# Shaping a minibinder against a Paenibacillus VOC family protein

The target was a VOC family protein from Paenibacillus, possibly a single domain of it.

Target sequence: MEFHHIGMAVNNIKQYYNNYLMLFGFNEITPIKILESQKVKIAYAINNQGVKIELIEALDETSPAYNVLRRRNGGLYHLGFTTPELLKDIEMLKQIGFRVVSLGEDVAFLLAPTMELYELVED

Starting binder: SSSPRAEALLAVDMVNIFRENRGLSEDEIIKEMKKSFKEYLGDDEEKYKYFVELFVDIIKEKYKQ

A model of the two together, with the target as the first chain:
């Protein structure tokens, strides 16, 4: 597994990037991508060392995430990693107490025993 | 198909509910979580059941200590 990104949930991607992340050397941001099936928008803010912040925003008020984000104001919510063997790594992490929250085709979200959220993305 | 990122946000919200309500009993925290599961998962009964079982098991483990 290799580190890929820090996940951050925000109420508005461009506003958070422009108001805060640019101050800390995140001078590049990818175009906003709409993930229609997940009802979210995403973009990556990238610094000069290649560190990626995955900014995630609800697509609109029809998103299941909409009320969570408005109620909590968002925040840091996961660490993302790439893996060539997603199912194998899921089974290994479960053996040491991780719990699967959600499983997609090439992605899984898991809670650590200490309750931190991890994302695995198959590459 | 599922919405992994939205489900992940719901899970973090449940972790926050647990951390913010450490004075509540196991049953009281589970009751609060179930309100959120119903609100966010709505008519997805399979995912509702999965989240209830997942977080009931987590909360029971945390209250053993």
């Amino acid at each position: 597994m290799e580190f890929h990104h820090i996940g951050m949930a925000v109420n508005n991607i461009k506003q958070y990037y422009n108001n805060y992340l640019m101050l800390f050397g995140f001078n590049e941001i990818t175009p906003i991508k709409i993930l229609e099936s997940q009802k979210v928008k995403i973009a990556y803010a990238i610094n000069n060392q290649g560190v990626k912040i995955e900014l995630i925003e609800a697509l609109d008020e029809t998103s299941p995430a909409y009320n969570v984000l408005r109620r909590r104001n968002g925040g840091l919510y996961h660490l993302g990693f790439t893996t060539p063997e997603l199912l194998k790594d899921i089974e290994m992490l479960k053996q040491i107490g991780f719990r699967v929250v959600s499983l997609g085709e090439d992605v899984a979200f898991l809670l650590a025993p200490t309750m931190e959220l991890y994302e695995l993305v198959e590459d | 198909s599922s919405s992994p990122r939205a489900e992940a946000l719901l899970a973090v919200d449940m972790v926050n509910i647990f951390r913010e309500n450490r004075g509540l009993s196991e049953d009281e925290i589970i009751k609060e979580m179930k309100k959120s599961f119903k609100e966010y998962l709505g008519d997805d009964e399979e995912k509702y059941k999965y989240f209830v079982e997942l977080f009931v098991d987590i909360i029971k483990e945390k209250y053993k200590q």

Every structure and outcome here is a model's prediction, and none was tested in the lab.

## The first helix and its neighbors

Trial 1 applied P4V+E7P+E61G to the starting binder. In the first helix, P4 had rested on target Q38, V107 and F109, and E7 had hydrogen-bonded to target S102. In the third, E61 had formed a salt bridge with target R99. The predicted consequence was much weaker binding. V4 reached target S102 and L103, but the E7 hydrogen bond and E61 bridge vanished. Proline, lacking a backbone NH, may also have strained the helix.

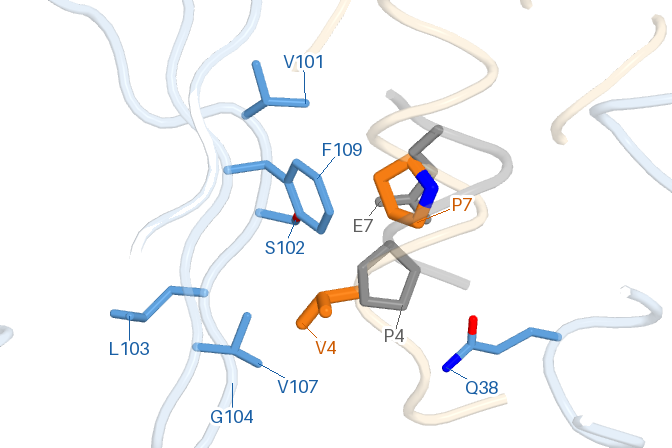
P4V and E7P near target S102, V107 and F109, with old side chains in gray, new ones in orange and target residues in blue. Dashes in these pictures mark polar contacts in a single prediction; a bond that most other predictions lack is treated as absent in the text.

Trial 2 tried E7M+A11L+Y50L. Besides E7's bond to target S102, this involved A11, which lay against target V101, and third-helix Y50, which hydrogen-bonded to the target's V100 backbone. Checked in silico, it looked like a major downgrade. The model could not place the binder reliably, leaving no contacts to explain why.

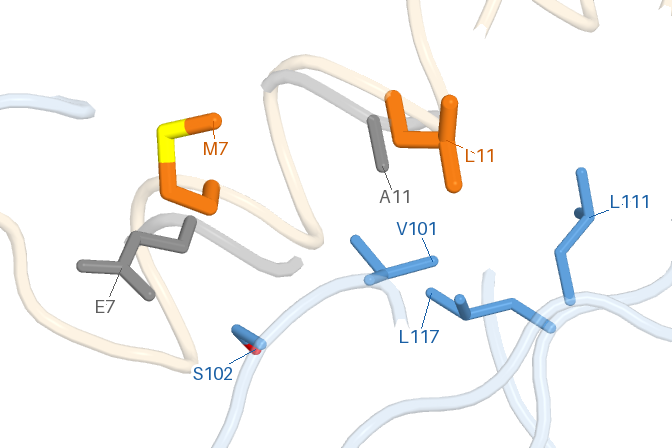
E7M and A11L beside target V101 and S102.

Trial 3 made S3N+A6Y+N16D. S3, in the N-terminal loop, had hydrogen-bonded to the target's Q38 backbone. In the first helix, A6 had touched target P64, and N16 had grazed target R72. The model suggested that these changes enhanced recognition, and all were carried into the running best. N3 moved onto target S37, Y6 spread across Q38, K39 and P64, and D16 formed a salt bridge with R72. Both the broad ring and the complementary charge plausibly helped.

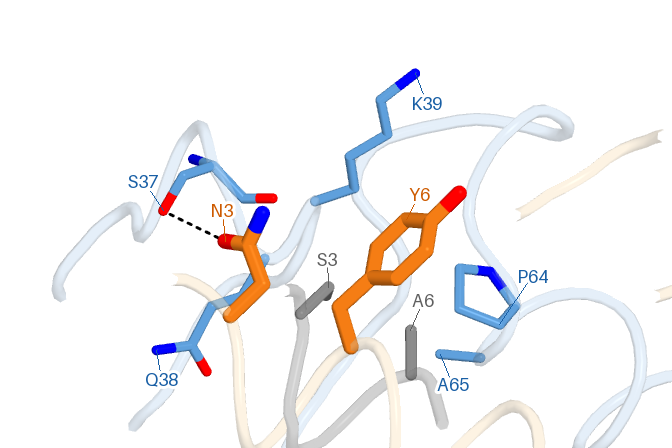
A6Y and S3N near target S37, Q38, K39 and P64.

Trial 4 introduced P4I+R5H+E20D along the first helix. P4 had sat on target V107 and F109, R5 had bonded to target Q38 and E54, and E20 had paired with target R71. With these applied, predicted binding was reduced. I4 kept the hydrophobic contacts, but H5 lost the E54 salt bridge and D20 had no stable partner. Aspartate may have been too short to reach the arginine.

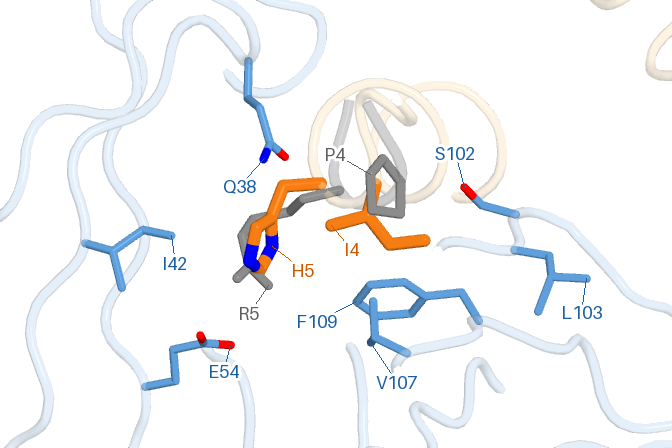
R5H and P4I among target Q38, E54, V107 and F109.

## Around target Y77, F109 and P64

Trial 5 combined A8H+Y40F+Y50F. Binder A8 had nestled against target F109 and L117. Y40, in the second helix, had touched target P64 and hydrogen-bonded to N67, while Y50 bonded to the target's V100 backbone. Owing to these changes, the modelled complex weakened sharply. H8 gained a hydrogen bond to target Y77, but both phenylalanines, lacking hydroxyls, lost theirs. Those losses, or crowding at position 8, could explain the drop.

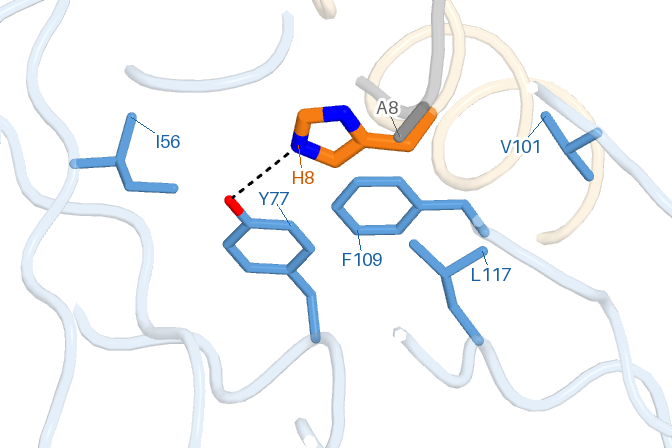
A8H next to target Y77, F109 and L117.

Trial 6 placed R5W+L9F+A11Y in the first helix. R5 had engaged target Q38, E54 and F109, L9 had lain among target I56, P64, A65 and Y77, and A11 had faced target V101. The expected consequence was a steep loss of binding. No dependable binding arrangement emerged. So many new rings may have overfilled the helix face, though there were no contacts to confirm that.

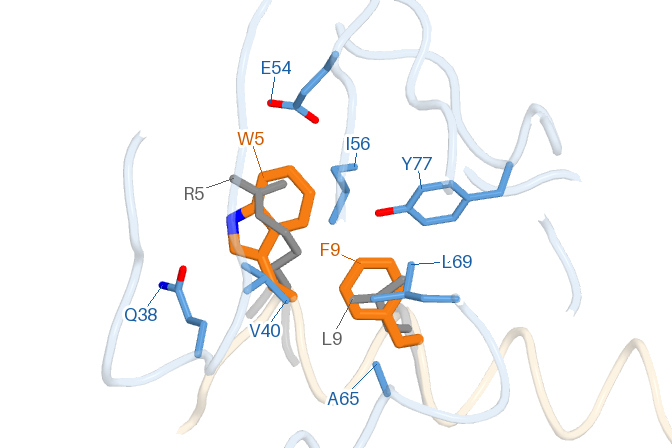
R5W and L9F near target Q38, E54, I56 and Y77.

Trial 7 tested S2Y+E7K+F18L. Binder S2 had no lasting partner, E7 leaned on target S102, and F18 covered target M115. In silico, this looked like a substantial downgrade. Y2 found no partner either, K7 stayed beside S102, and L18 only brushed M115. Thinner coverage of the methionine was one possible cost, and the charge reversal at position 7 another.

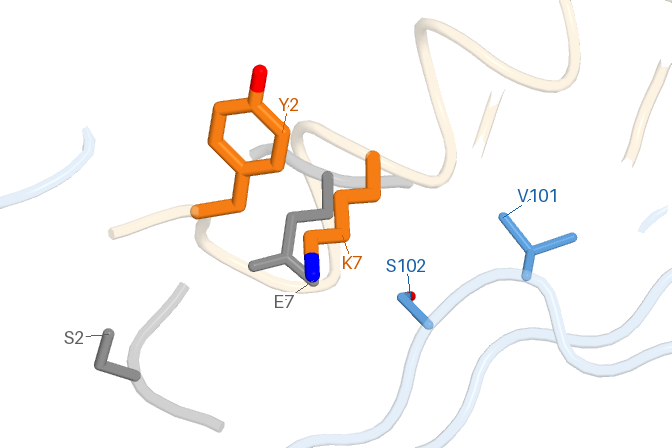
E7K and S2Y, shown with target V101 and S102.

Trial 8 made P4Y+A11L+Y40Q. P4 had touched target V107 and F109, A11 target V101, and Y40 target P64 and N67. The model suggested that the set badly hindered recognition. Y4 reached further, including to target L103 and G104, and L11 still met V101, but Q40 came away from the target. Losing the ring at position 40 may have outweighed the added contacts.

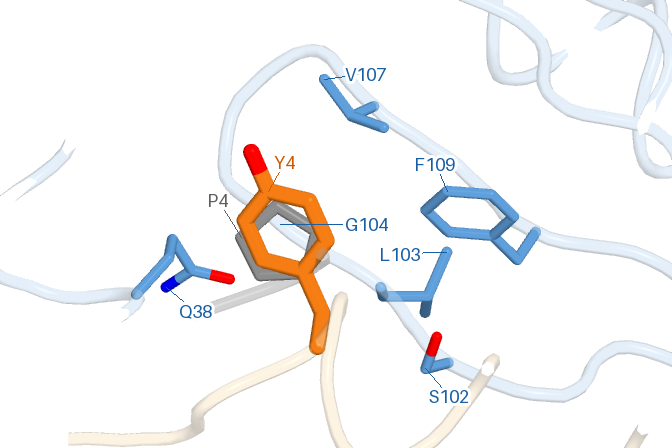
P4Y among target Q38, S102, L103, G104, V107 and F109.

Trial 9 tried S2N+R5L+Y40L. S2 had been free, R5 had bonded to target Q38 and E54, and Y40 had held target P64 and N67. With these applied, binding was predicted to be greatly reduced. N2 skimmed target Q38, and L5 reached target I56 while giving up the salt bridge. L40, like the glutamine before it, made no steady contact, hinting that this site needed tyrosine's reach and shape.

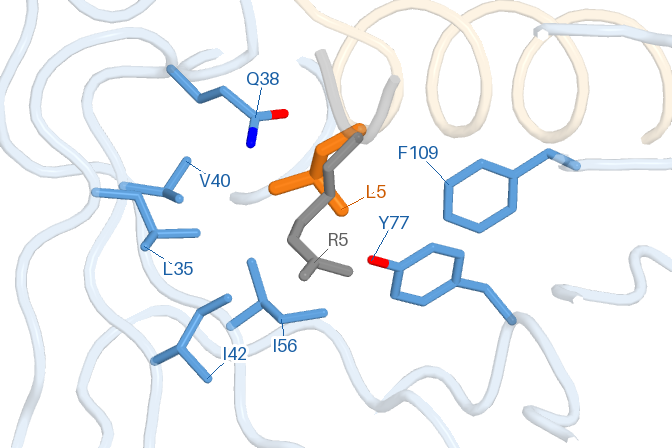
R5L near target Q38, I56 and F109.

## The middle and ends of the binding face

Trial 10 introduced L9I+V12R+V15A in the middle of the first helix. L9 had contacted target I56, P64, A65 and Y77, V12 target V68, Y77 and L117, and V15 target L111 and M115. Owing to these changes, the computed complex weakened. R12 hydrogen-bonded to the target's L76 backbone, but of their former partners, I9 and R12 kept only Y77, and A15 only M115. The new bond probably could not repay the lost hydrophobic contact.

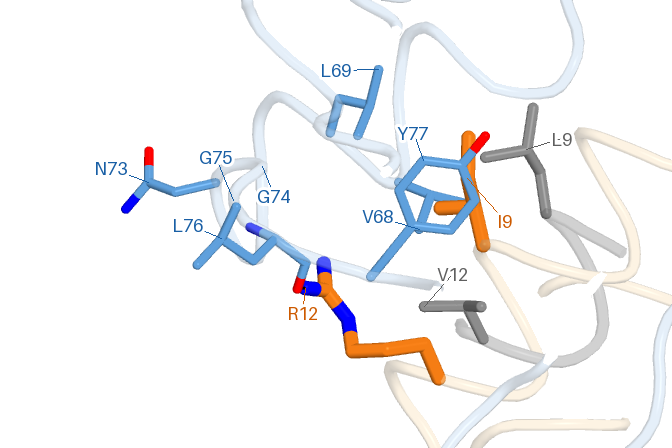
L9I and V12R near target V68, L69, L76 and Y77.

Trial 11 combined N3Q+Y6N+D57E. N3 had touched target S37, Y6 had covered target Q38, K39 and P64, and third-helix D57 had paired with target R99. The predicted consequence was weaker binding. Q3 and N6 hydrogen-bonded to the target backbone at S37 and Q38, respectively, but N6 covered less surface and E57 lost the salt bridge. Keeping the charge was apparently not enough to keep the geometry.

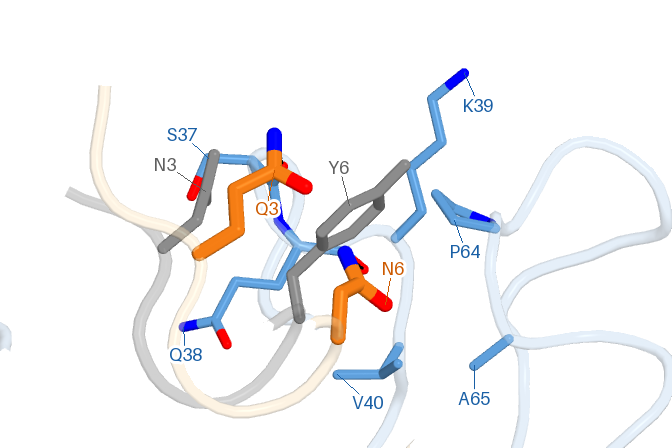
Y6N and N3Q beside target S37, Q38, K39 and P64.

Trial 12 made R5G+V12Y+I58L. R5 had engaged target Q38, E54 and F109, V12 had met target V68, Y77 and L117, and third-helix I58 had leaned on target R99. Checked in silico, it looked like an upgrade, and it became the running best. Y12 kept the valine's partners, added target A9 and L76, and hydrogen-bonded to the L76 backbone. Unlike arginine, it made that bond while preserving hydrophobic contact, a likely source of the gain. L58 shifted to target M115, and G5 made only glancing contacts, so R5's salt bridge was dispensable in this combination.

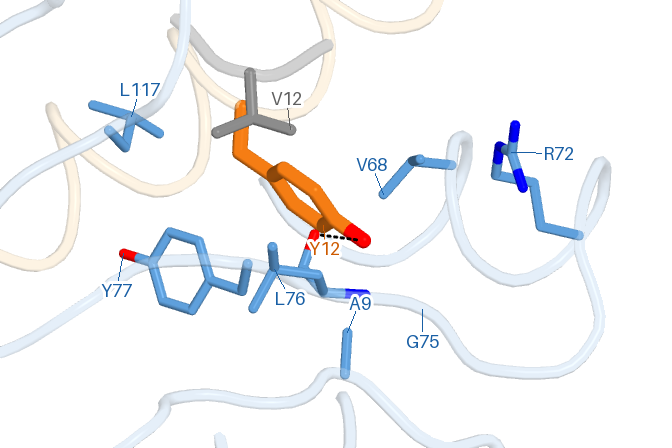
V12Y among target A9, V68, L76, Y77 and L117.

Trial 13 tested N3S+A8S+K47E. N3 had hydrogen-bonded to the target's S37 backbone, A8 had rested on target F109, and third-helix K47 had bonded to the target's V101 backbone. The model suggested that these changes severely hindered recognition. S3 switched to target Q38, S8 bonded to target Y77, and E47 lost contact, probably because glutamate cannot donate a hydrogen bond to a backbone carbonyl. Binder S1 also lost its backbone pairing with target L103.

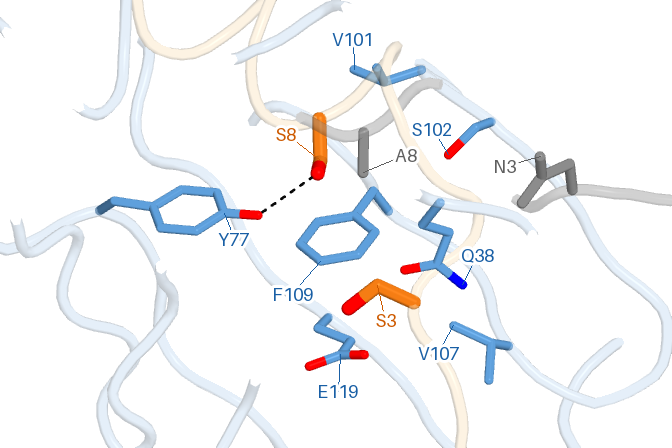
A8S and N3S near target Q38, Y77 and F109.

## The target's R99 strand and P64 loop

Trial 14 tried Y6H+Y50R+L54F. Y6 had touched target Q38 and P64. In the third helix, Y50 had bonded to the target's V100 backbone, and L54 had lain on target R99 and V101. With these applied, predicted binding fell steeply. F54 added target V100 and L111, but H6 kept only P64, and R50 merely grazed V101. The extra bulk at position 54 seemingly could not make up for the lost tyrosines.

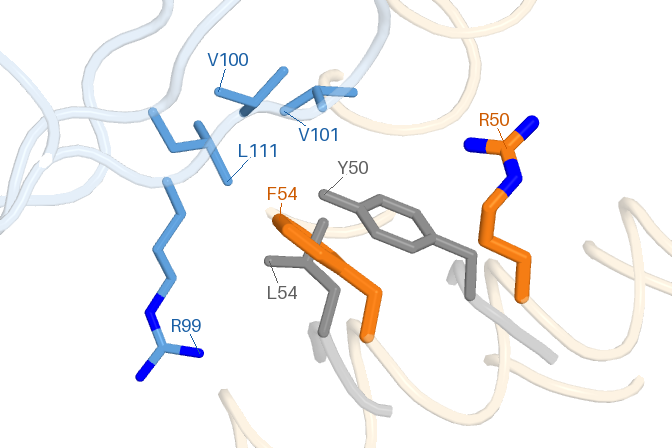
L54F and Y50R along target R99, V100, V101 and L111.

Trial 15 introduced K47R+L58I+E61D, all in the third helix. K47 had bonded to the target's V101 backbone, L58 had touched target M115, and binder E61 had paired with target R99. Owing to these changes, the modelled complex strengthened, giving a new running best. R47 and D61 preserved the polar links, while the restored I58 spanned both R99 and M115. Binder S1 and E7 also gained hydrogen bonds to target S102. A subtly better fit seemed likely, though no single change could be credited.

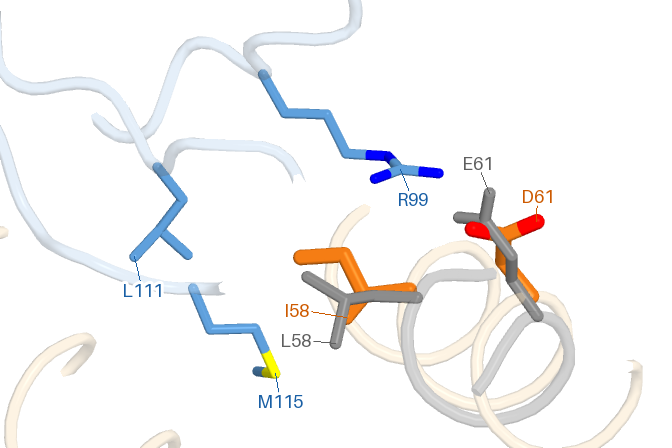
L58I and E61D beside target R99, L111 and M115.

Trial 16 combined E7D+Y40L+F51M. E7 had hydrogen-bonded to target S102, and third-helix F51 had touched target V101. Y40 had lain along target T62, S63 and P64, bonding to the backbone of target E61 and S63. The predicted consequence was weaker binding. M51 retained V101, but D7 lost its hydrogen bond, L40 again lost contact, and R47 let go of the V101 backbone. The shorter side chains at 7 and 40 probably fell short of their partners.

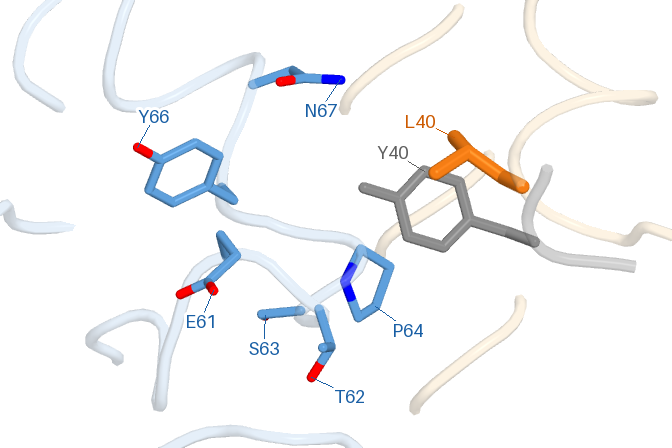
Y40L near the target's E61, T62, S63 and P64 loop.

## What this target wants

The best design came from trial 15 and carried S3N+R5G+A6Y+V12Y+N16D+K47R+E61D. Its interface was modelled with confidence, and its predicted binding was far better than the start's.

Final binder: SSNPGYEALLAYDMVDIFRENRGLSEDEIIKEMKKSFKEYLGDDEERYKYFVELFVDIIKDKYKQ

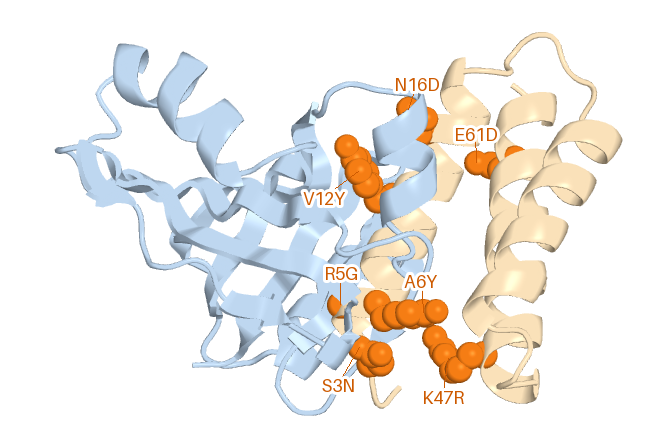
The final complex, with the target in pale blue, the binder in pale orange and side chains that differ from the start as orange spheres.

Because changes came in groups, preferences at individual positions remain inferences. The predictions favor a hydrophobic first-helix face: P4 and a small A8 against target F109, L9 against Y77, a small A11 against V101, and V15 and F18 against M115. They also favor tyrosines, with Y6 over target Q38 and P64, and Y12, Y40 and Y50 hydrogen-bonding to the target backbone at L76, the E61–S63 loop and V100, respectively.

Around that core, the favored design sets acids against target arginines, with D13 and D16 at the R71–R72 patch, and D57 and D61 at R99. It keeps E7 by target S102, a basic hydrogen-bond donor at 47 by the V101 backbone, and hydrophobic F51, L54 and I58 along the target's R99–V101 strand.

The predictions argue against replacing Y40 or Y50, enlarging positions 4, 8 or 11, altering E7 or making position 47 acidic. Above all, they disfavor buying a new hydrogen bond at the expense of hydrophobic fit.